# Minibinder mutations at a helix-and-loop site on phosphoglycerate mutase

This site on *Corynebacterium argentoratense* phosphoglycerate mutase posed a mixed chemical problem: nonpolar side chains lay among charged groups and exposed backbone, which are costly to bury without polar partners. All structures and outcomes described here were computed, and none was measured experimentally.

Target sequence: MARFALVRHGETPSNIDHLLDTAHPGADLTELGRTQAQEAGRNLSERGYTRIYSSRIARAIQTAQHTGIDYHGQLPGLEEISAGELEMRGDDDALRIYQGAFNSWVYDATPVAFDRAYTDFDHAILVPGGESYATFIDRFYPTITQLLDSGLDKFAIVSHGAAIRTFVANACDVDRQLIANSIYPNCGIVEITTDGPIGTWPVNLPTLTPR

Starting minibinder, 94 residues: MNLDDFSLEDLKIFYRHLAHVLILVMNGVKPELAKEVVKKVIDQNFDEEDAETLKDMLENIFAGEIEGFDTKIENEEDLEEGLEFVDKKIDEKE

Predicted complex (target, then binder):
Amino acid sequence: MARFALVRHGETPSNIDHLLDTAHPGADLTELGRTQAQEAGRNLSERGYTRIYSSRIARAIQTAQHTGIDYHGQLPGLEEISAGELEMRGDDDALRIYQGAFNSWVYDATPVAFDRAYTDFDHAILVPGGESYATFIDRFYPTITQLLDSGLDKFAIVSHGAAIRTFVANACDVDRQLIANSIYPNCGIVEITTDGPIGTWPVNLPTLTPR
Amino acid sequence: MNLDDFSLEDLKIFYRHLAHVLILVMNGVKPELAKEVVKKVIDQNFDEEDAETLKDMLENIFAGEIEGFDTKIENEEDLEEGLEFVDKKIDEKE
């Protein structure tokens, strides 16, 4: 049984400007983003976390580096869900199209997808130029399980809002409507305990803001 | 257009894409834009022949040009009715 934390990166200028910034390398943290990372680090340290990893995206690396937790480096597969052709757009239509795509995964992609052959729906690209649910799971989940299989029983990972929400909805015992209808804060900490089969894992969510 | 002319498999695939339109509209995307987004998604997921068939079905159901379902799709409620109609056609072939 392990406990791990998924942390959304700190604030960037793209967050301020409401831009879909998903591609490598990504925007840097703002001054507030660095302060958020320091506060998250104190919170994680108080919870006994001594080891932190990140995605390969600049904002995630910088968040991990500013936590004060021992940084063990960047890992593959932990990047944000691709915005595809919507990349760097900030208009309401782009945001709603992007949100609609991963909300369909939150509602319809169940823990069963981890244990069974992917359906045609799981392979569908829902954002033009983006990625499928299957592609996301095939890159995100093995990175988590590699750390668990290495014998670590407590670790933190800095990743991204849509990716964390989608994983939590599919791995944990959680209210899917809450996940779909809430804003996940920068440097919000999700704690997951690997108690039972995947899809039923207990989760402690940060304070969420309604949309 | 007559949905009886399509296979069970084709109707199920069409149903899923029409459902994708509904999800976008529920998320606040206007119906015409949601249709165009889903048409683009179809182009990326299917070969040219299958993609043209699915897009034609989508255009016809939006335009009220499906035999037995002549409602022009203009909102969430119209989409729900369209999905229910396609589901009935699927049930008839099972």
């Amino acid at each position: 049984m392990a406990r791990f934390a998924l942390v959304r990166h700190g604030e960037t200028p793209s967050n301020i400007d409401h831009l879909l910034d998903t591609a490598h390398p990504g925007a840097d943290l703002t001054e507030l983003g660095r302060t958020q990372a320091q506060e998250a680090g104190r919170n994680l340290s108080e919870r006994g976390y001594t080891r932190i990893y990140s995605s390969r995206i600049a904002r995630a690396i910088q968040t991990a580096q500013h936590t004060g937790i021992d940084y063990h480096g960047q890992l593959p597969g932990l990047e944000e869900i691709s915005a595809g052709e919507l990349e760097m757009r900030g208009d309401d239509d782009a945001l709603r199209i992007y949100q609609g795509a991963f909300n369909s995964w939150v509602y319809d992609a169940t823990p069963v997808a981890f244990d069974r052959a992917y359906t045609d729906f799981d392979h569908a690209i829902l954002v033009p130029g983006g990625e499928s649910y299957a592609t996301f799971i095939d890159r995100f989940y093995p990175t988590i399980t590699q750390l668990l299989d290495s014998g670590l029983d407590k670790f933190a990972i800095v990743s991204h809002g849509a990716a964390i929400r989608t994983f939590v909805a599919n791995a944990c015992d959680v209210d899917r409507q809450l996940i779909a209808n809430s804003i996940y804060p920068n440097c919000g900490i999700v704690e997951i305990t690997t108690d039972g089969p995947i899809g039923t894992w207990p989760v402690n969510l940060p304070t969420l803001t309604p949309r | 257009m007559n949905l009886d002319d399509f296979s069970l498999e084709d109707l199920k695939i069409f149903y899923r894409h029409l459902a994708h339109v509904l999800i976008l509209v529920m998320n606040g995307v206007k119906p015409e834009l949601a249709k165009e987004v889903v048409k683009k998604v179809i182009d990326q997921n299917f070969d040219e022949e299958d993609a043209e068939t699915l897009k034609d079905m989508l255009e016809n159901i939006f335009a009220g040009e499906i035999e037995g379902f002549d409602t022009k799709i203009e909102n969430e409620e119209d989409l729900e009715e369209g999905l229910e109609f396609v589901d009935k056609k699927i049930d008839e072939k099972e």

Each mutant was built from and compared with the baseline, the best design up to that point.

## L33Q

L33Q, in binder helix 2, gave a predicted loss. Leu33 had packed against target Asp93 and Ile97, and the mutant could not be placed reliably. A polar amide probably suited Ile97 less well.

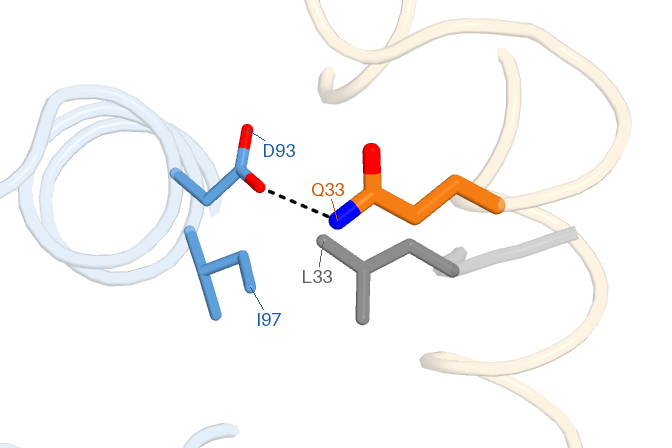
L33Q is shown with the old side chain gray, the new one orange, and target Asp93 and Ile97 blue. Each close-up shows one of several predicted models, with close polar atoms joined by dashes; a bond that most other predictions lack is treated as absent in the text.

## R16M

With R16M in helix 1, the modelled interface deteriorated. Arg16 had only grazed target Asp120 and Phe121, so its contacts did little to explain why the mutant lacked a dependable binding mode.

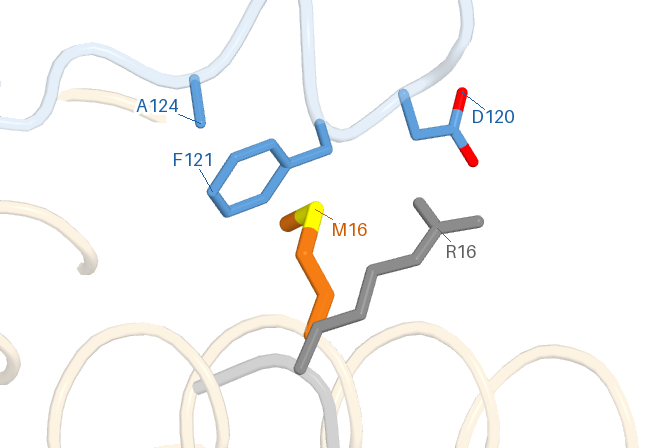
R16M is shown with target Asp120, Phe121 and Ala124.

## N27Q and N45V

The N27Q and N45V mutant came out behind in the prediction. In helix 1, Asn27 had hydrogen-bonded to target Asn103 and the Arg96 backbone; in helix 2, Asn45 had bonded to the target's Ile125 backbone. The mutant's placement was uncertain. Lengthening one amide or removing the other could have disrupted these bonds.

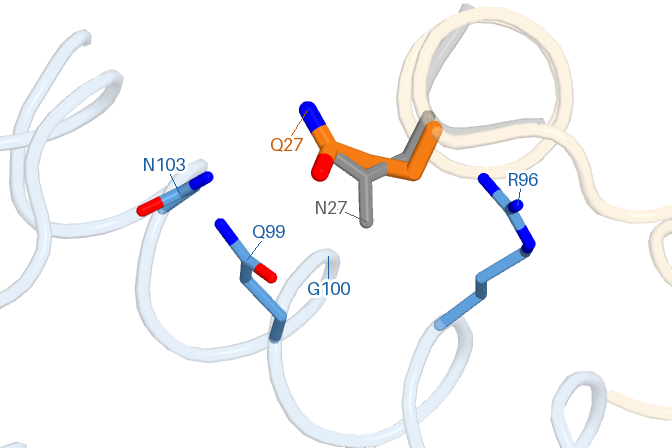
N27Q is shown with target Arg96, Gln99, Gly100 and Asn103.

## V41W

V41W, in helix 2, caused a large predicted loss. Val41 had rested against target Leu126 and Pro128. No convincing complex emerged, possibly because the indole was too bulky to fit against this loop.

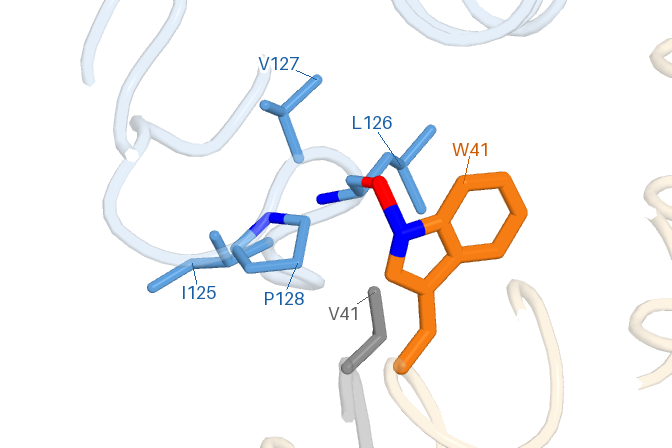
V41W is shown with target Ile125 through Pro128.

## V41M and N45S

Combining V41M with N45S produced a predicted loss. These mutations replaced the valine lying on target Leu126 and Pro128 and the asparagine meeting target Ala124 and Ile125. With the binding geometry unresolved, crowding by methionine and insufficient reach by serine were both plausible.

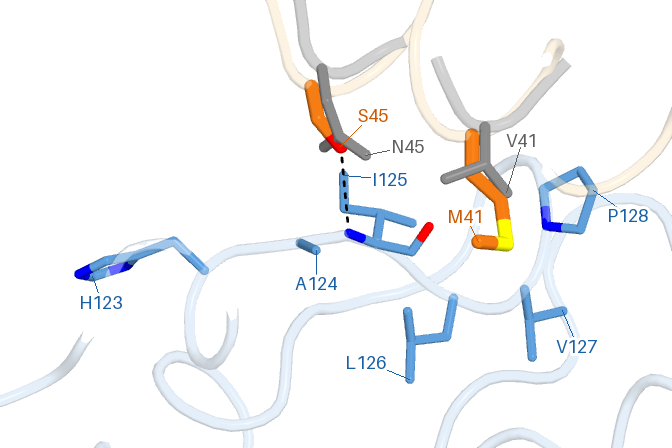
V41M and N45S are shown with target His123 through Pro128.

## R16V

R16V came out behind in the prediction. Arginine's marginal contact with target Asp120 and Phe121 gave way to an ill-defined complex. Both valine and methionine removed a positive charge, suggesting that longer-range electrostatic attraction mattered.

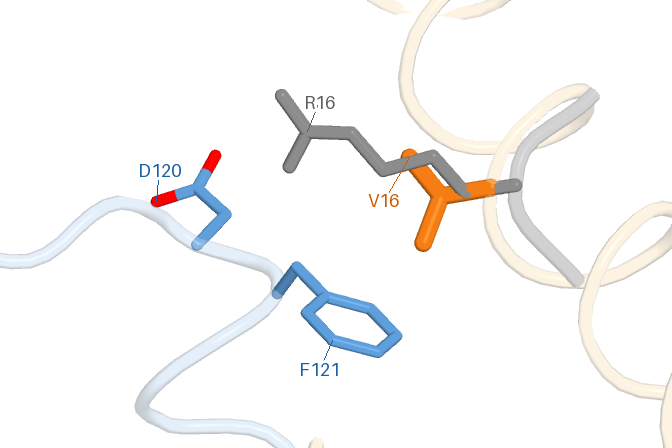
R16V is shown with target Asp120 and Phe121.

## L33H

The modelled interface deteriorated sharply with L33H. The binder had no reliable placement, and the rigid, polar imidazole was probably a poor substitute for leucine against target Ile97.

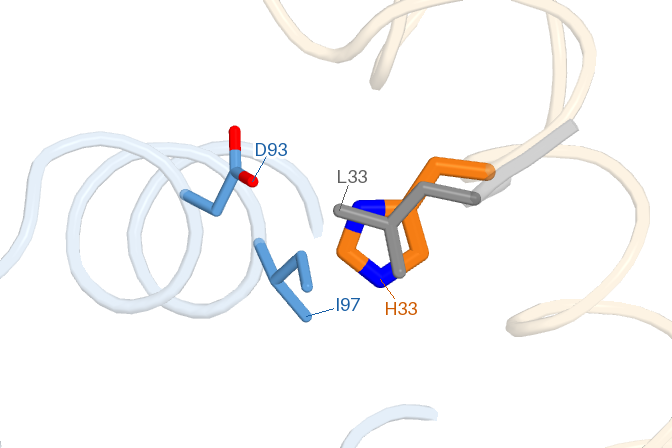
L33H is shown with target Asp93 and Ile97.

## L24S

L24S, in helix 1, came out far behind in the prediction. Leu24 had covered target Ile97 and Gly100, and the mutant found no clear binding mode. Glycine leaves a hollow on a helix surface, which serine was probably too small and polar to fill.

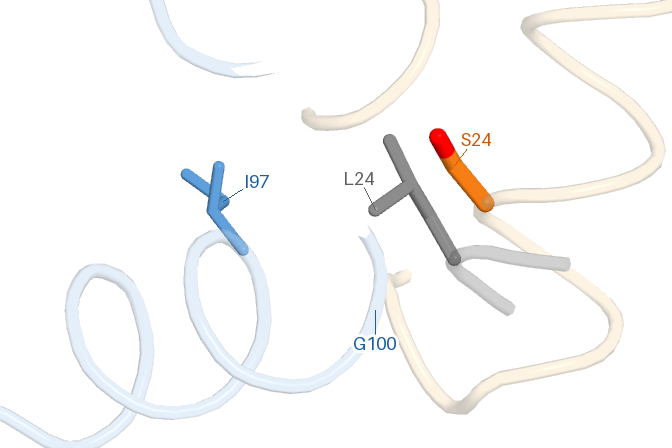
L24S is shown with target Ile97 and Gly100.

## K40R

K40R, in helix 2, gave a predicted loss. Lys40 had formed a salt bridge with target Glu85 while lying against Pro128. Arginine preserved the charge yet left the complex uncertain, suggesting that side-chain shape also mattered.

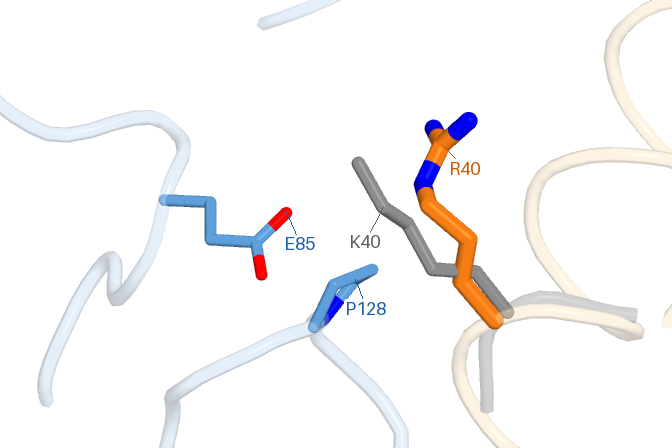
K40R is shown with target Glu85 and Pro128.

## L33K

A large predicted loss followed L33K. Although lysine could in principle pair with target Asp93, no trustworthy arrangement emerged. As with glutamine and histidine, the likely cost was leucine's nonpolar contact with target Ile97. The starting design remained the baseline.

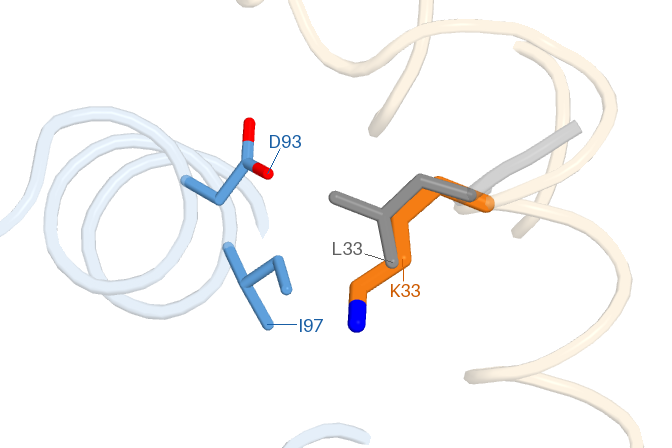
L33K is shown with target Asp93 and Ile97.

## V37T and A63E

With V37T and A63E, the modelled interface improved greatly, and both mutations entered the baseline. In helix 2, Thr37 retained valine's contact with target Ile97 but not Pro128. Binder position 63, in helix 3, made no persistent target contact before or after. Elsewhere, binder His20 gained a hydrogen bond to target Ser104, while binder Asn27 and Val29 lost some packing. These changes neither explained the size of the gain nor identified the mutation responsible.

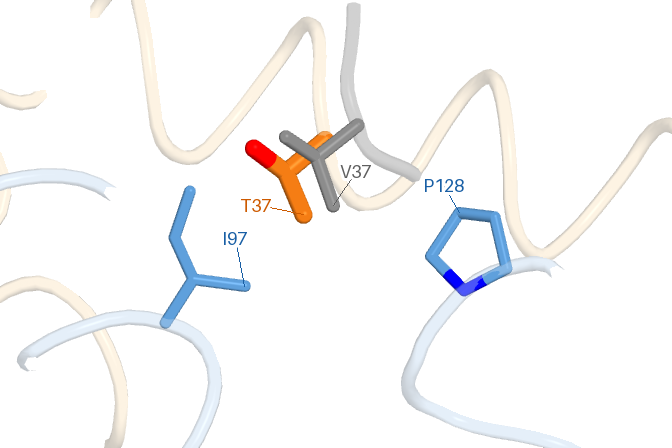
V37T is shown with target Ile97 and Pro128.

## M26S

M26S, in helix 1, came out behind in the prediction. Met26 had packed against target Tyr107, which the shorter serine apparently could not reach. Binder Arg16 gained a salt bridge to target Asp120, but binder Asn45 lost its hold on target Ala124 and Ile125.

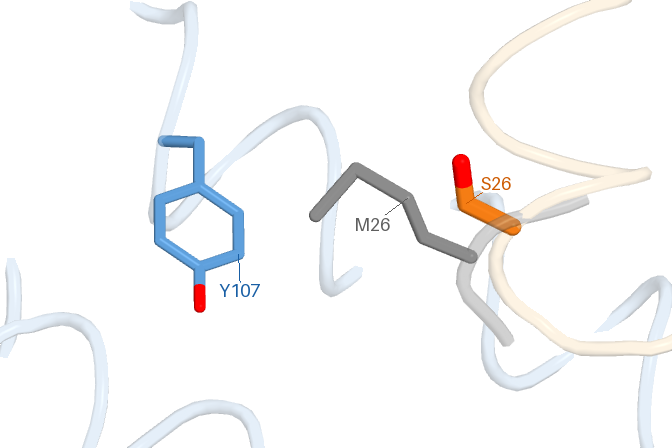
M26S is shown with target Tyr107.

## H20Y

H20Y, in helix 1, gave a predicted gain and was carried forward. His20 had hydrogen-bonded to target Ser104 and touched Leu126. Tyr20 packed against target Ala101, Ser104, Phe121 and Leu126 and hydrogen-bonded to the Leu126 backbone. The larger ring probably helped by bridging the target's helix and loop while satisfying a backbone polar group.

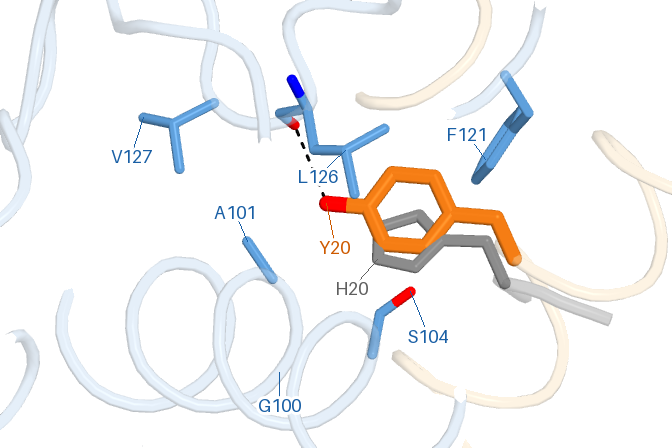
H20Y is shown with target residues including Ala101, Ser104, Phe121 and Leu126.

## E9L and H17L

The modelled interface deteriorated with E9L and H17L, both in helix 1. Leu9 removed a negative charge near target Asp120, but Leu17 only brushed target Phe121, where His17 had packed. Binder Arg16 also lost a salt bridge to target Asp108. These losses may have outweighed any relief of repulsion, although neither mutation was tested alone.

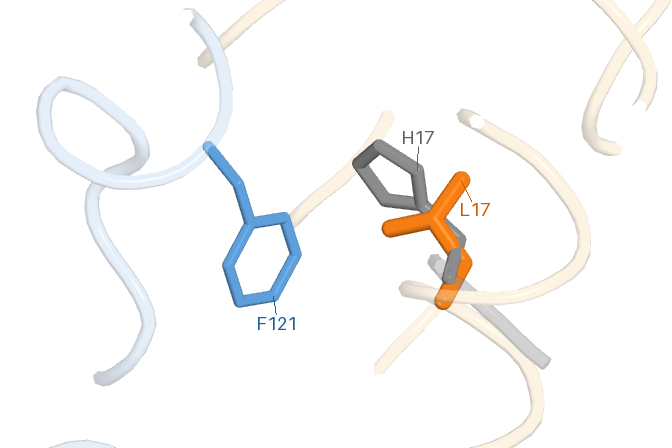
H17L is shown with target Phe121.

## V29M

V29M, in the loop between binder helices 1 and 2, brought a large predicted loss. Valine had sat against target Arg96 and Ile97, which methionine scarcely contacted. Despite new packing on target Tyr107, binder Leu24 lost contact with target Ile97 and Gly100, and binder Tyr20 lost its backbone hydrogen bond. The longer side chain may have unsettled helix 1.

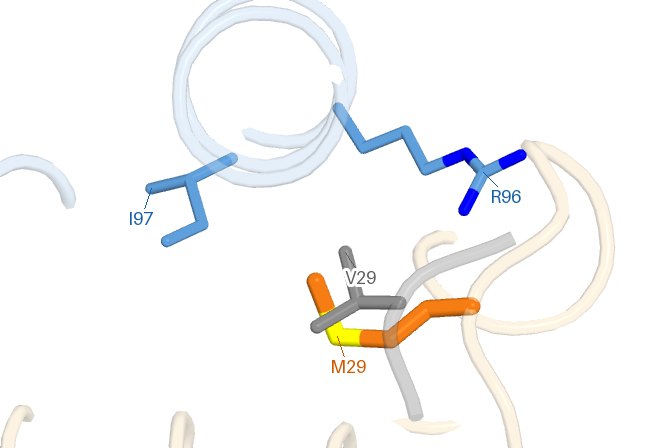
V29M is shown with target Arg96 and Ile97.

## V41M and N45D

V41M with N45D came out far behind in the prediction. The binder shifted: Met41 met target Ala124 instead of Ile125, Leu126 and Pro128, and Asp45 kept none of asparagine's contacts. Extra bulk at position 41, loss of the amide at position 45, or both may have displaced it.

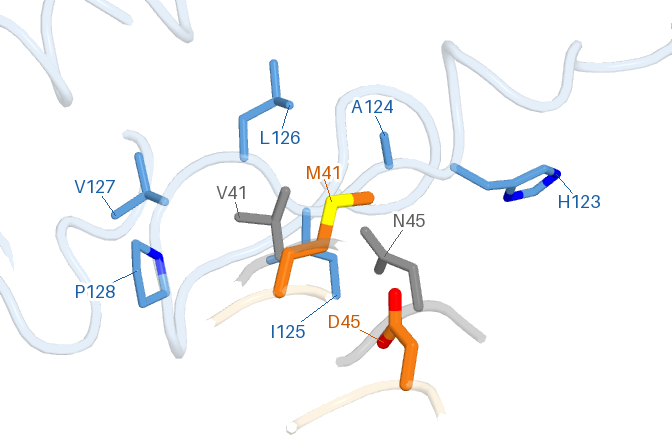
V41M and N45D are shown with target His123 through Pro128.

## H17W

H17W produced a large predicted gain and joined the baseline. Whereas His17 had packed only against target Phe121, Trp17 also reached Ala124 and Leu126, probably covering this nonpolar patch more fully with its broad indole. Hydrogen bonds also formed from binder Asn27 to target Asn103 and from binder Gln44 to target Glu85.

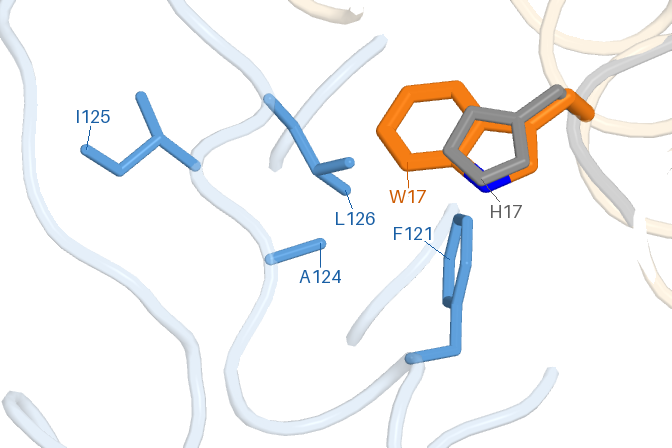
H17W is shown with target Phe121, Ala124, Ile125 and Leu126.

## The resulting design and the target's preferences

The best design carried H17W, H20Y, V37T and A63E. It came out far ahead of the start in the prediction, with a confidently modelled interface.

Final sequence: MNLDDFSLEDLKIFYRWLAYVLILVMNGVKPELAKETVKKVIDQNFDEEDAETLKDMLENIFEGEIEGFDTKIENEEDLEEGLEFVDKKIDEKE

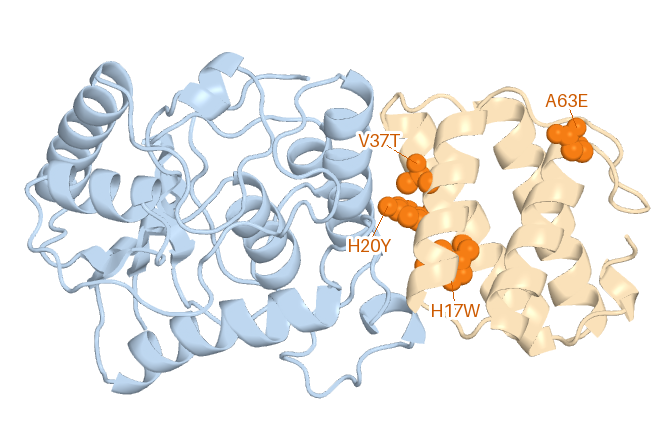
The final complex is shown with the target pale blue, the binder pale orange, and the H17W, H20Y, V37T and A63E side chains as orange spheres.

The predictions favored large aromatics at binder positions 17 and 20, against target Phe121 and Leu126, with Tyr20 also bonding to the target backbone. Around target Ile97 they favored the binder's aliphatic Leu24, Val29 and Leu33, and against target Pro128 a compact Val41. Binder Met26 was preferred to serine, while Thr37 and Glu63 were supported only as a pair.

Polar partners bordered this modelled core. Binder Arg16 paired with target Asp108, binder Lys40 and Gln44 met target Glu85, and the binder's short Asn27 and Asn45 amides bonded to target backbone.

The predictions argued against polar replacements at binder positions 24 and 33, bulkier residues at 29 and 41, nonpolar replacements for Arg16, and arginine at 40. They also favored keeping Asn27 and Asn45, although these were changed only in double mutants.